# Reading a minibinder interface on a PIN domain protein

The binder covers a mostly helical surface of its target, a PIN domain protein from Methanomicrobiales, where aromatic side chains lie among charged ones. All structures and outcomes here are computed, with no measured affinities behind them.

Target sequence: MSGGINVYLIDTNIFLEYILKRQHVREVRDFFYRVDPALLHMTDFSLHTLGVIYLREQKAGDFLTFINEDILASGIRILSLDPDNFAKIAEVSTRFHLDFDDAYQYTIADLNNLTIVSYDRDFDRTEKGRREPQDLLT

Starting binder sequence: MSRWERLLVQLKKYIRKVRRGDLTEDDAADFLSIIEEMKAIDLDRFLENLSIGEMEVIRKFVRRARQ

Predicted structure:
């Protein structure tokens, strides 16, 4: 059914699993090892969220390490939403009953034809749905 | 220092050599051997010691070595 290579939008909670070494961290590491980072994207919104968390915890040095070693050194692409498309966030939010953050992520994924990788079940209400890291390791 | 720790130190050294463009043919053979050994011993432990950028270096290296 899939005849091509999928390209992915990595949701914030995947990075949180990785950074905080949560219960799914082993499959997240395996996913990052197996998948070519040229196929991986994240949003500026996710990066902002991670930055807020790191600085709130007085870990600015660790945030810099994350940016340099995990994001820039790997080649994971960072996407932002063109202002001309901001109205789509409200449309997505209303249509699928998503909060602003999820609607922002979805809008970028939809405009760029990316598969959403997320533990957030709210994306199950959407047309694109979501995949979890373990789904992509088989 | 345990064998694992010695392998990890050498692994990190080779990652730096790849990034600098300084990896010789002899280095490459040793690097591949270390990667294979550490993965065979404990894959989860191997991965937890690597940044995503270091994983990329290793992934590209192994892919090319299999050519």
């Amino acid at each position: 059914m899939s005849g091509g290579i999928n390209v992915y939008l990595i949701d914030t909670n995947i990075f949180l699993e990785y950074i905080l070494k949560r219960q799914h961290v082993r499959e997240v590491r395996d996913f990052f090892y197996r998948v070519d980072p040229a196929l991986l994207h994240m949003t500026d919104f996710s990066l902002h969220t991670l930055g807020v968390i790191y600085l709130r915890e007085q870990k600015a040095g660790d945030f810099l390490t994350f940016i340099n070693e995990d994001i820039l050194a790997s080649g994971i692409r960072i996407l932002s939403l063109d202002p001309d498309n901001f109205a789509k966030i409200a449309e997505v939010s209303t249509r699928f009953h998503l909060d602003f953050d999820d609607a922002y992520q979805y809008t970028i994924a939809d405009l760029n034809n990316l598969t959403i990788v997320s533990y957030d079940r709210d994306f199950d209400r959407t047309e694109k749905g979501r995949r979890e890291p373990q789904d992509l390791l088989t | 220092m345990s064998r694992w720790e010695r392998l990890l130190v050498q692994l990190k050294k080779y990652i730096r050599k790849v990034r600098r463009g300084d990896l010789t043919e002899d280095d490459a053979a040793d690097f591949l051997s270390i990667i294979e050994e550490m993965k065979a011993i404990d894959l989860d432990r191997f991965l937890e010691n690597l940044s995503i950028g270091e994983m990329e270096v290793i992934r590209k290296f192994v892919r090319r070595a299999r050519q």

The 67-residue binder meets the target mainly through its third and fourth helices, with salt bridges flanking a hydrophobic patch around target Phe32 and Tyr33. Each mutant is built from the best design so far and compared with it.

## 1. Binder positions 56 and 58

What follows from swapping glutamate 56 to aspartate and isoleucine 58 to valine?

Result: Predicted affinity is higher, and both swaps are kept. The shorter side chains retain their contacts: Asp56 touches target Pro37, still near the like-charged Asp36, and Val58 touches target Tyr33. Binder Arg59 trades packing on target Asp36 for packing on Tyr33 and a hydrogen bond to its backbone, which may explain the gain.

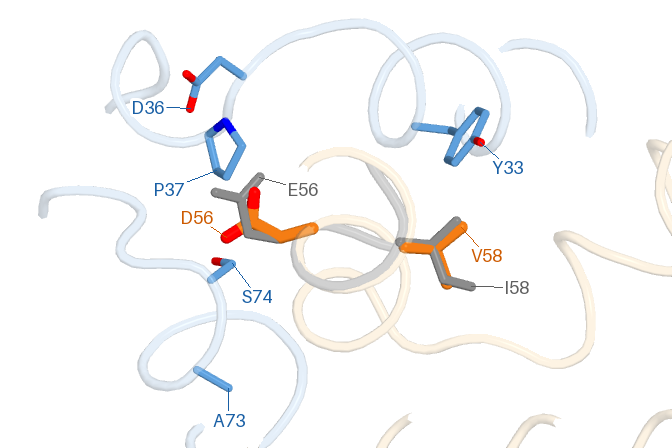
Glutamate 56 to aspartate and isoleucine 58 to valine near target Tyr33, Asp36 and Pro37, with old side chains gray, new ones orange and target residues blue. The close-ups each come from a single predicted structure, whose polar contacts are dashed; the text follows the consensus of the predictions, so the two can differ.

## 2. Binder position 59

How does arginine 59 to lysine fare?

Result: The swap brings a large predicted loss and is dropped. Lysine keeps the charge and the packing on target Tyr33, and extends backbone hydrogen bonding from Tyr33 to Phe32 and Val35. These contacts do not explain the loss, though arginine's broad, flat tip may fit better.

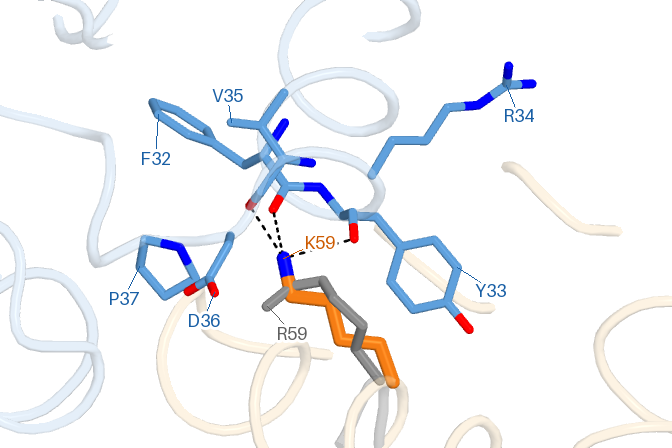
Arginine 59 to lysine beside target Phe32, Tyr33 and Val35.

## 3. Binder positions 39 and 48

What about lysine 39 to arginine with glutamate 48 to phenylalanine?

Result: The pair is predicted to be severely damaging. Lys39's hydrogen bond to target Tyr33 gives way to a glancing contact. Phe48 still lies against target Arg29 and reaches Lys21, but offers these basic residues no negative charge. Either swap could be responsible.

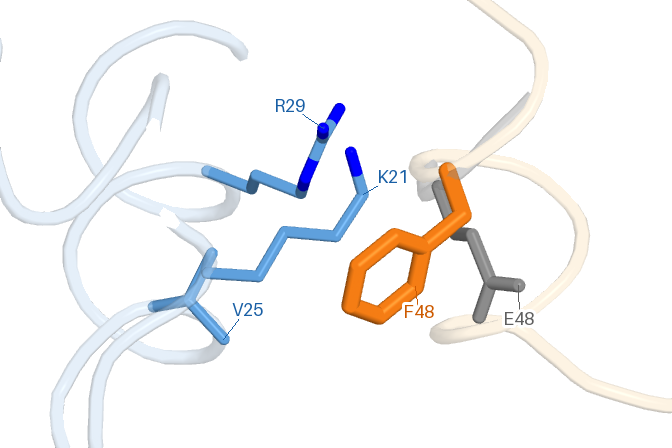
Glutamate 48 to phenylalanine near target Lys21 and Arg29.

## 4. Binder positions 53 and 59

What happens with glycine 53 to tryptophan and arginine 59 to glutamine?

Result: Predicted affinity is lower. Trp53 keeps the backbone hydrogen bond to target Glu69 and adds packing on Glu69, Ala73 and Ser74, while Gln59 touches target Tyr33 without bonding to its backbone. Binder Lys60 gains a salt bridge to target Asp36, but binder Arg19 and Lys39 lose their bonds to target Glu69 and Tyr33. The polar losses may outweigh the additions.

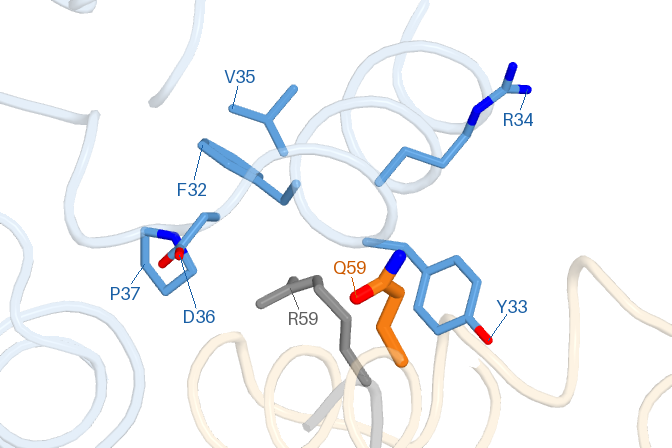
Arginine 59 to glutamine beside target Tyr33 and Asp36.

## 5. Binder positions 18 and 56

What is the effect of valine 18 to threonine and aspartate 56 to lysine?

Result: This mutant gives a predicted gain and becomes the best design so far. Lys56 removes a negative charge near target Asp36, stays against Pro37, and adds packing on Ser74 and a hydrogen bond to its backbone. Binder position 18 makes no steady contact either way, so lysine is the likelier cause, though it is not tested alone.

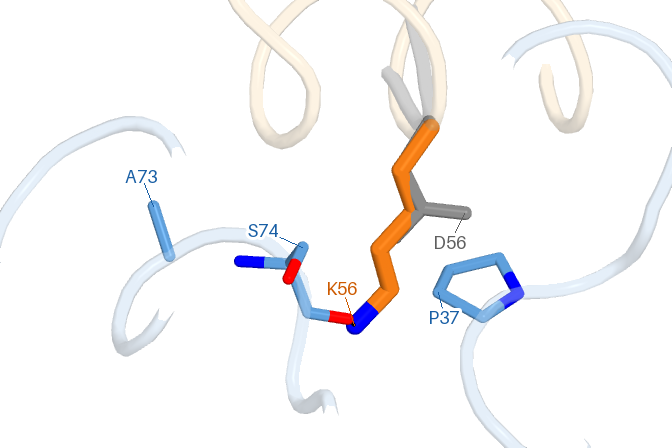
Aspartate 56 to lysine near target Pro37 and Ser74.

## 6. Binder positions 47 and 55

How do leucine 47 to arginine and methionine 55 to alanine perform?

Result: Predicted affinity is much lower. Arg47 forms a salt bridge with target Asp30 but leaves Arg29, and Ala55 keeps Tyr33 while losing methionine's reach to Arg29 and Phe32. Packing on target Tyr33 also shifts from binder Val58 and Arg59 to Phe46 and Leu50. The salt bridge seems a poor substitute for a filled hydrophobic patch.

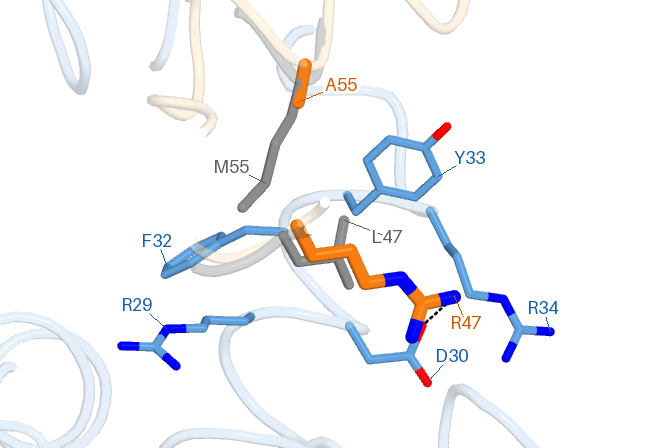
Leucine 47 to arginine and methionine 55 to alanine against target Arg29, Asp30, Phe32 and Tyr33.

## 7. Binder positions 39 and 47

What comes of lysine 39 to leucine with leucine 47 to asparagine?

Result: A large loss is predicted. Position 39 only grazes target Tyr33 before and after. Polar Asn47 retains target Arg29 but gives up leucine's packing on Asp30 and Tyr33, a plausible cause. Binder Ser51 also loses its hydrogen bond to the backbone of target Glu69.

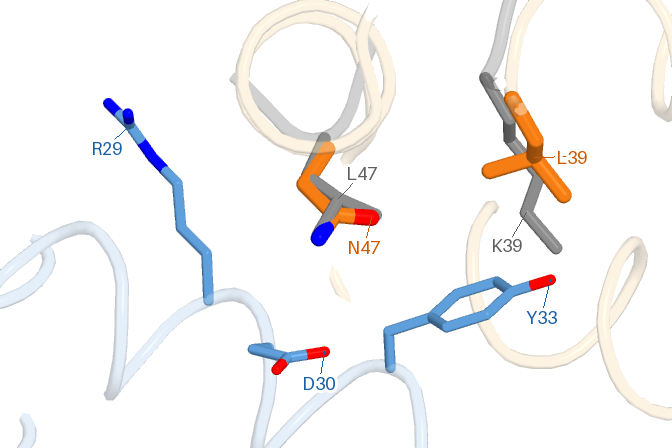
Lysine 39 to leucine and leucine 47 to asparagine near target Arg29, Asp30 and Tyr33.

## 8. Binder positions 51 and 63

What do serine 51 to leucine and arginine 63 to glutamine do?

Result: Together they are predicted to be highly damaging. In the binder's loop, Leu51 touches target Thr65 and Glu69 but lacks the hydroxyl to keep serine's bond to the Glu69 backbone. Position 63 loses only a faint contact with target Arg34, so the loop swap looks more suspect.

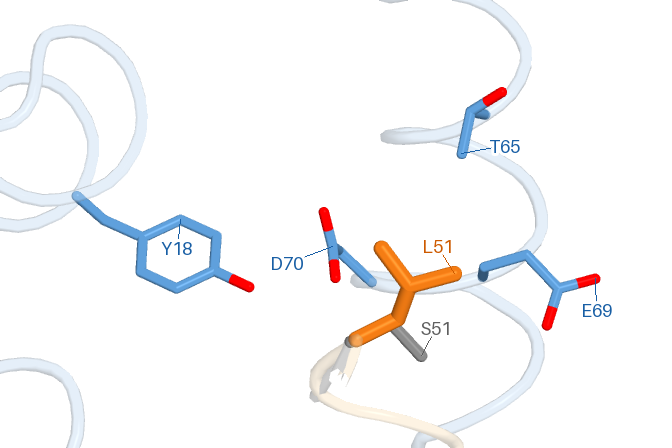
Serine 51 to leucine near target Thr65 and Glu69.

## 9. Binder positions 44 and 50

How does aspartate 44 to glutamate with leucine 50 to isoleucine compare?

Result: Predicted affinity is lower. Glu44 preserves the salt bridge and packing with target Arg26, and position 50 still just brushes target Tyr18. The contacts leave this loss unexplained.

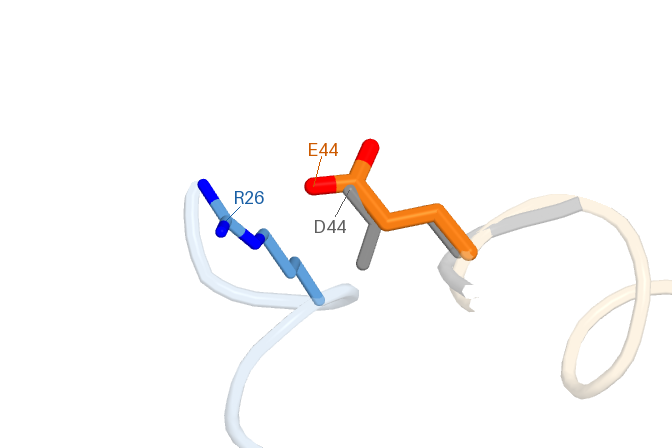
Aspartate 44 to glutamate beside target Arg26.

## 10. Binder position 66

What follows from arginine 66 to asparagine?

Result: The swap is predicted to be tolerated, with about the same affinity, and is not kept. Neither side chain touches the target steadily.

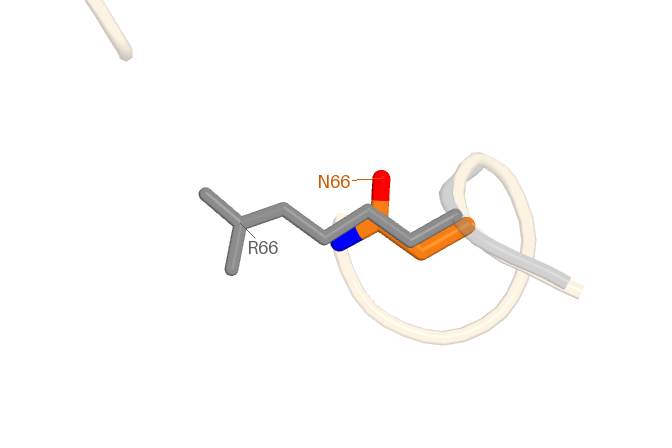
Arginine 66 to asparagine, with no target residue close enough to draw.

## 11. Binder positions 44 and 48

What about aspartate 44 to arginine and glutamate 48 to aspartate?

Result: The predicted loss is large. Arg44 gains a salt bridge to target Asp30, but sets a positive charge beside Arg26, aspartate's former partner. Asp48 trades packing on target Arg29 for a salt bridge and a backbone hydrogen bond, and binder Leu47 loses contact with Arg29. Repulsion and lost packing may both contribute.

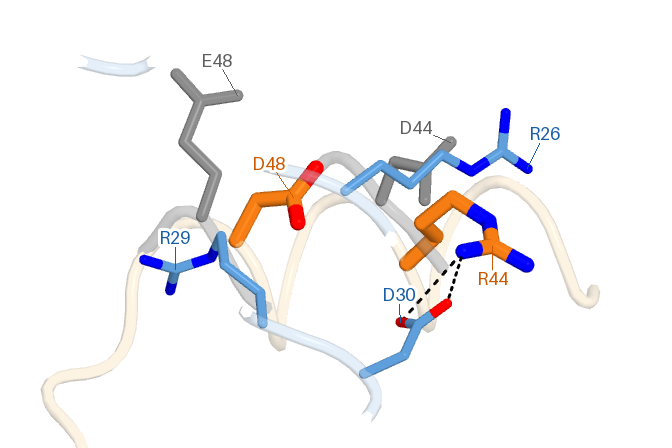
Aspartate 44 to arginine and glutamate 48 to aspartate near target Arg26, Arg29 and Asp30.

## 12. Binder positions 55 and 59

What happens with methionine 55 to aspartate and arginine 59 to histidine?

Result: Predicted affinity is far lower, and the modelled placement is too uncertain to assign new contacts. Met55 had covered target Arg29, Phe32 and Tyr33, while Arg59 lay along Tyr33 to Asp36, bonding to the Arg34 backbone and pairing with Asp36. Burying an acid and shortening the arginine could each be costly.

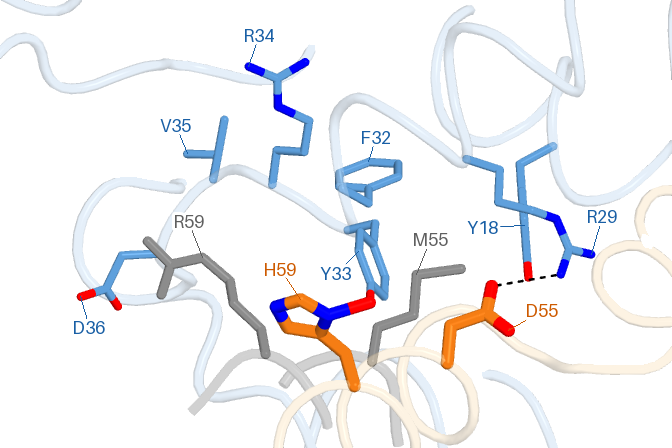
Methionine 55 to aspartate and arginine 59 to histidine near target Phe32, Tyr33 and Asp36.

## 13. Binder position 2

How does serine 2 to threonine fare?

Result: Predicted affinity is essentially unchanged, and serine stays. This position near the chain's start has no steady target contact with either residue.

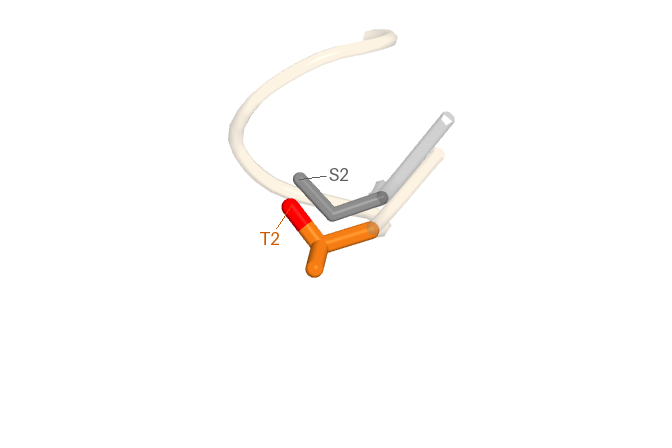
Serine 2 to threonine, with no target residue near enough to show.

## 14. Binder positions 47 and 55

What is the effect of leucine 47 to phenylalanine and methionine 55 to leucine?

Result: These swaps are predicted to be very damaging. Phe47 keeps leucine's target partners, but Leu55 holds only Tyr33, losing Arg29 and Phe32. Both remain hydrophobic, which suggests that shape and reach matter too.

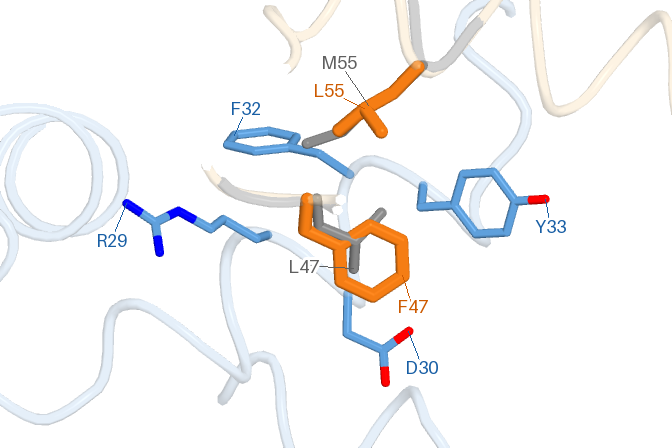
Leucine 47 to phenylalanine and methionine 55 to leucine against target Arg29, Phe32 and Tyr33.

## 15. Binder position 43

What comes of leucine 43 to tyrosine?

Result: The swap is predicted to be advantageous and is carried forward. Leucine made no steady target contact, whereas tyrosine rests on target Asp30 and Tyr33 and hydrogen bonds to Asp30. Its ring and hydroxyl appear to suit this mixed aromatic and acidic spot.

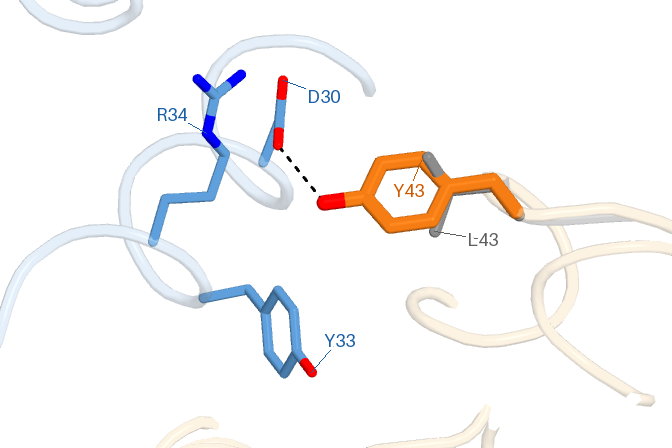
Leucine 43 to tyrosine near target Asp30 and Tyr33.

## 16. Binder position 47

How does leucine 47 to isoleucine compare?

Result: Predicted affinity is lower. Ile47 touches the same target residues, Arg29, Asp30 and Tyr33. Binder Phe46 gains packing on target Tyr33 as binder Arg59 loses it, and binder Arg19 pairs with target Glu69. Isoleucine's branch near the backbone may shift the fit.

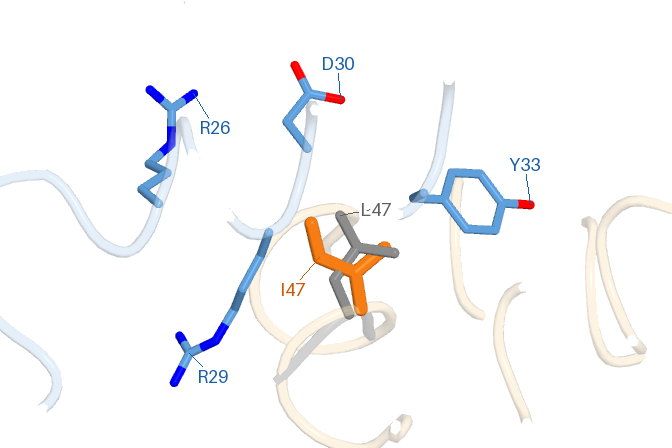
Leucine 47 to isoleucine against target Arg29, Asp30 and Tyr33.

## 17. Binder positions 52 and 62

What do isoleucine 52 to histidine and valine 62 to isoleucine do?

Result: They bring a large predicted loss. His52 adds hydrogen bonding but gives up isoleucine's packing on target Tyr18 and Ile76, while position 62 still only skims target Tyr33. Binder Arg59 loses packing on target Tyr33 and Arg34, and binder Glu54 nears the like-charged target Glu69, despite new bonds to that residue. A polar ring probably suits this largely hydrophobic pocket poorly.

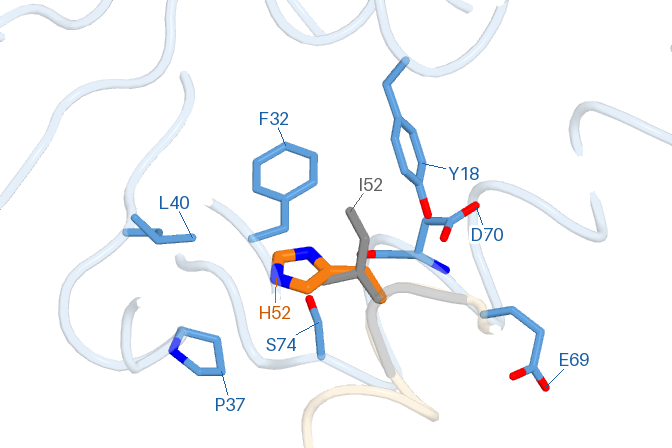
Isoleucine 52 to histidine among target Tyr18, Phe32, Asp70 and Ser74.

## What the target wants

The best design overall is mutant 15, with a confidently modelled interface and much higher predicted affinity than the start. It carries Thr18, Tyr43, Lys56 and Val58.

Final binder sequence: MSRWERLLVQLKKYIRKTRRGDLTEDDAADFLSIIEEMKAIDYDRFLENLSIGEMKVVRKFVRRARQ

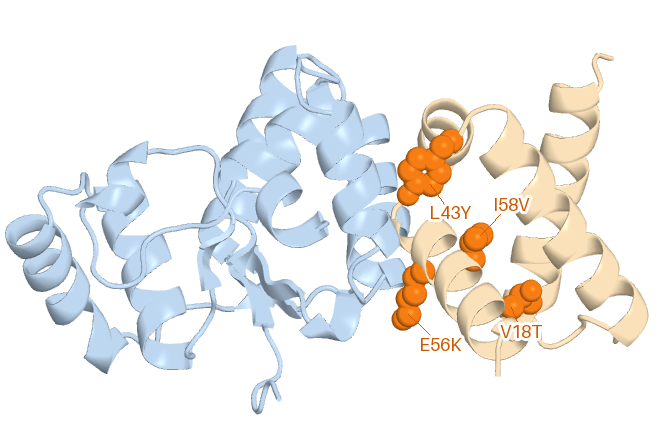
The final complex, with the target pale blue, the binder pale orange and side chains that differ from the start as orange spheres.

The predictions favor a closely fitted hydrophobic center: binder Leu47 and Met55 against target Arg29 and Tyr33, Val58 beside Tyr33, and Ile52 among target Tyr18, Phe32 and Ile76. Around it, they favor binder Tyr43 bonding to target Asp30, Asp44 and Glu48 facing target Arg26 and Arg29, Ser51 and Gly53 bonding to the target Glu69 backbone, Lys56 reaching target Ser74, and Arg59 lying along target Tyr33 and Arg34.

They disfavor polar or shortened side chains in the center, like charges near target Arg26 or Asp36, and even conservative swaps at binder positions 47 and 59. The evidence is clearest for Tyr43, Leu47 and Arg59, each tested alone, while the other preferences are inferred from paired swaps.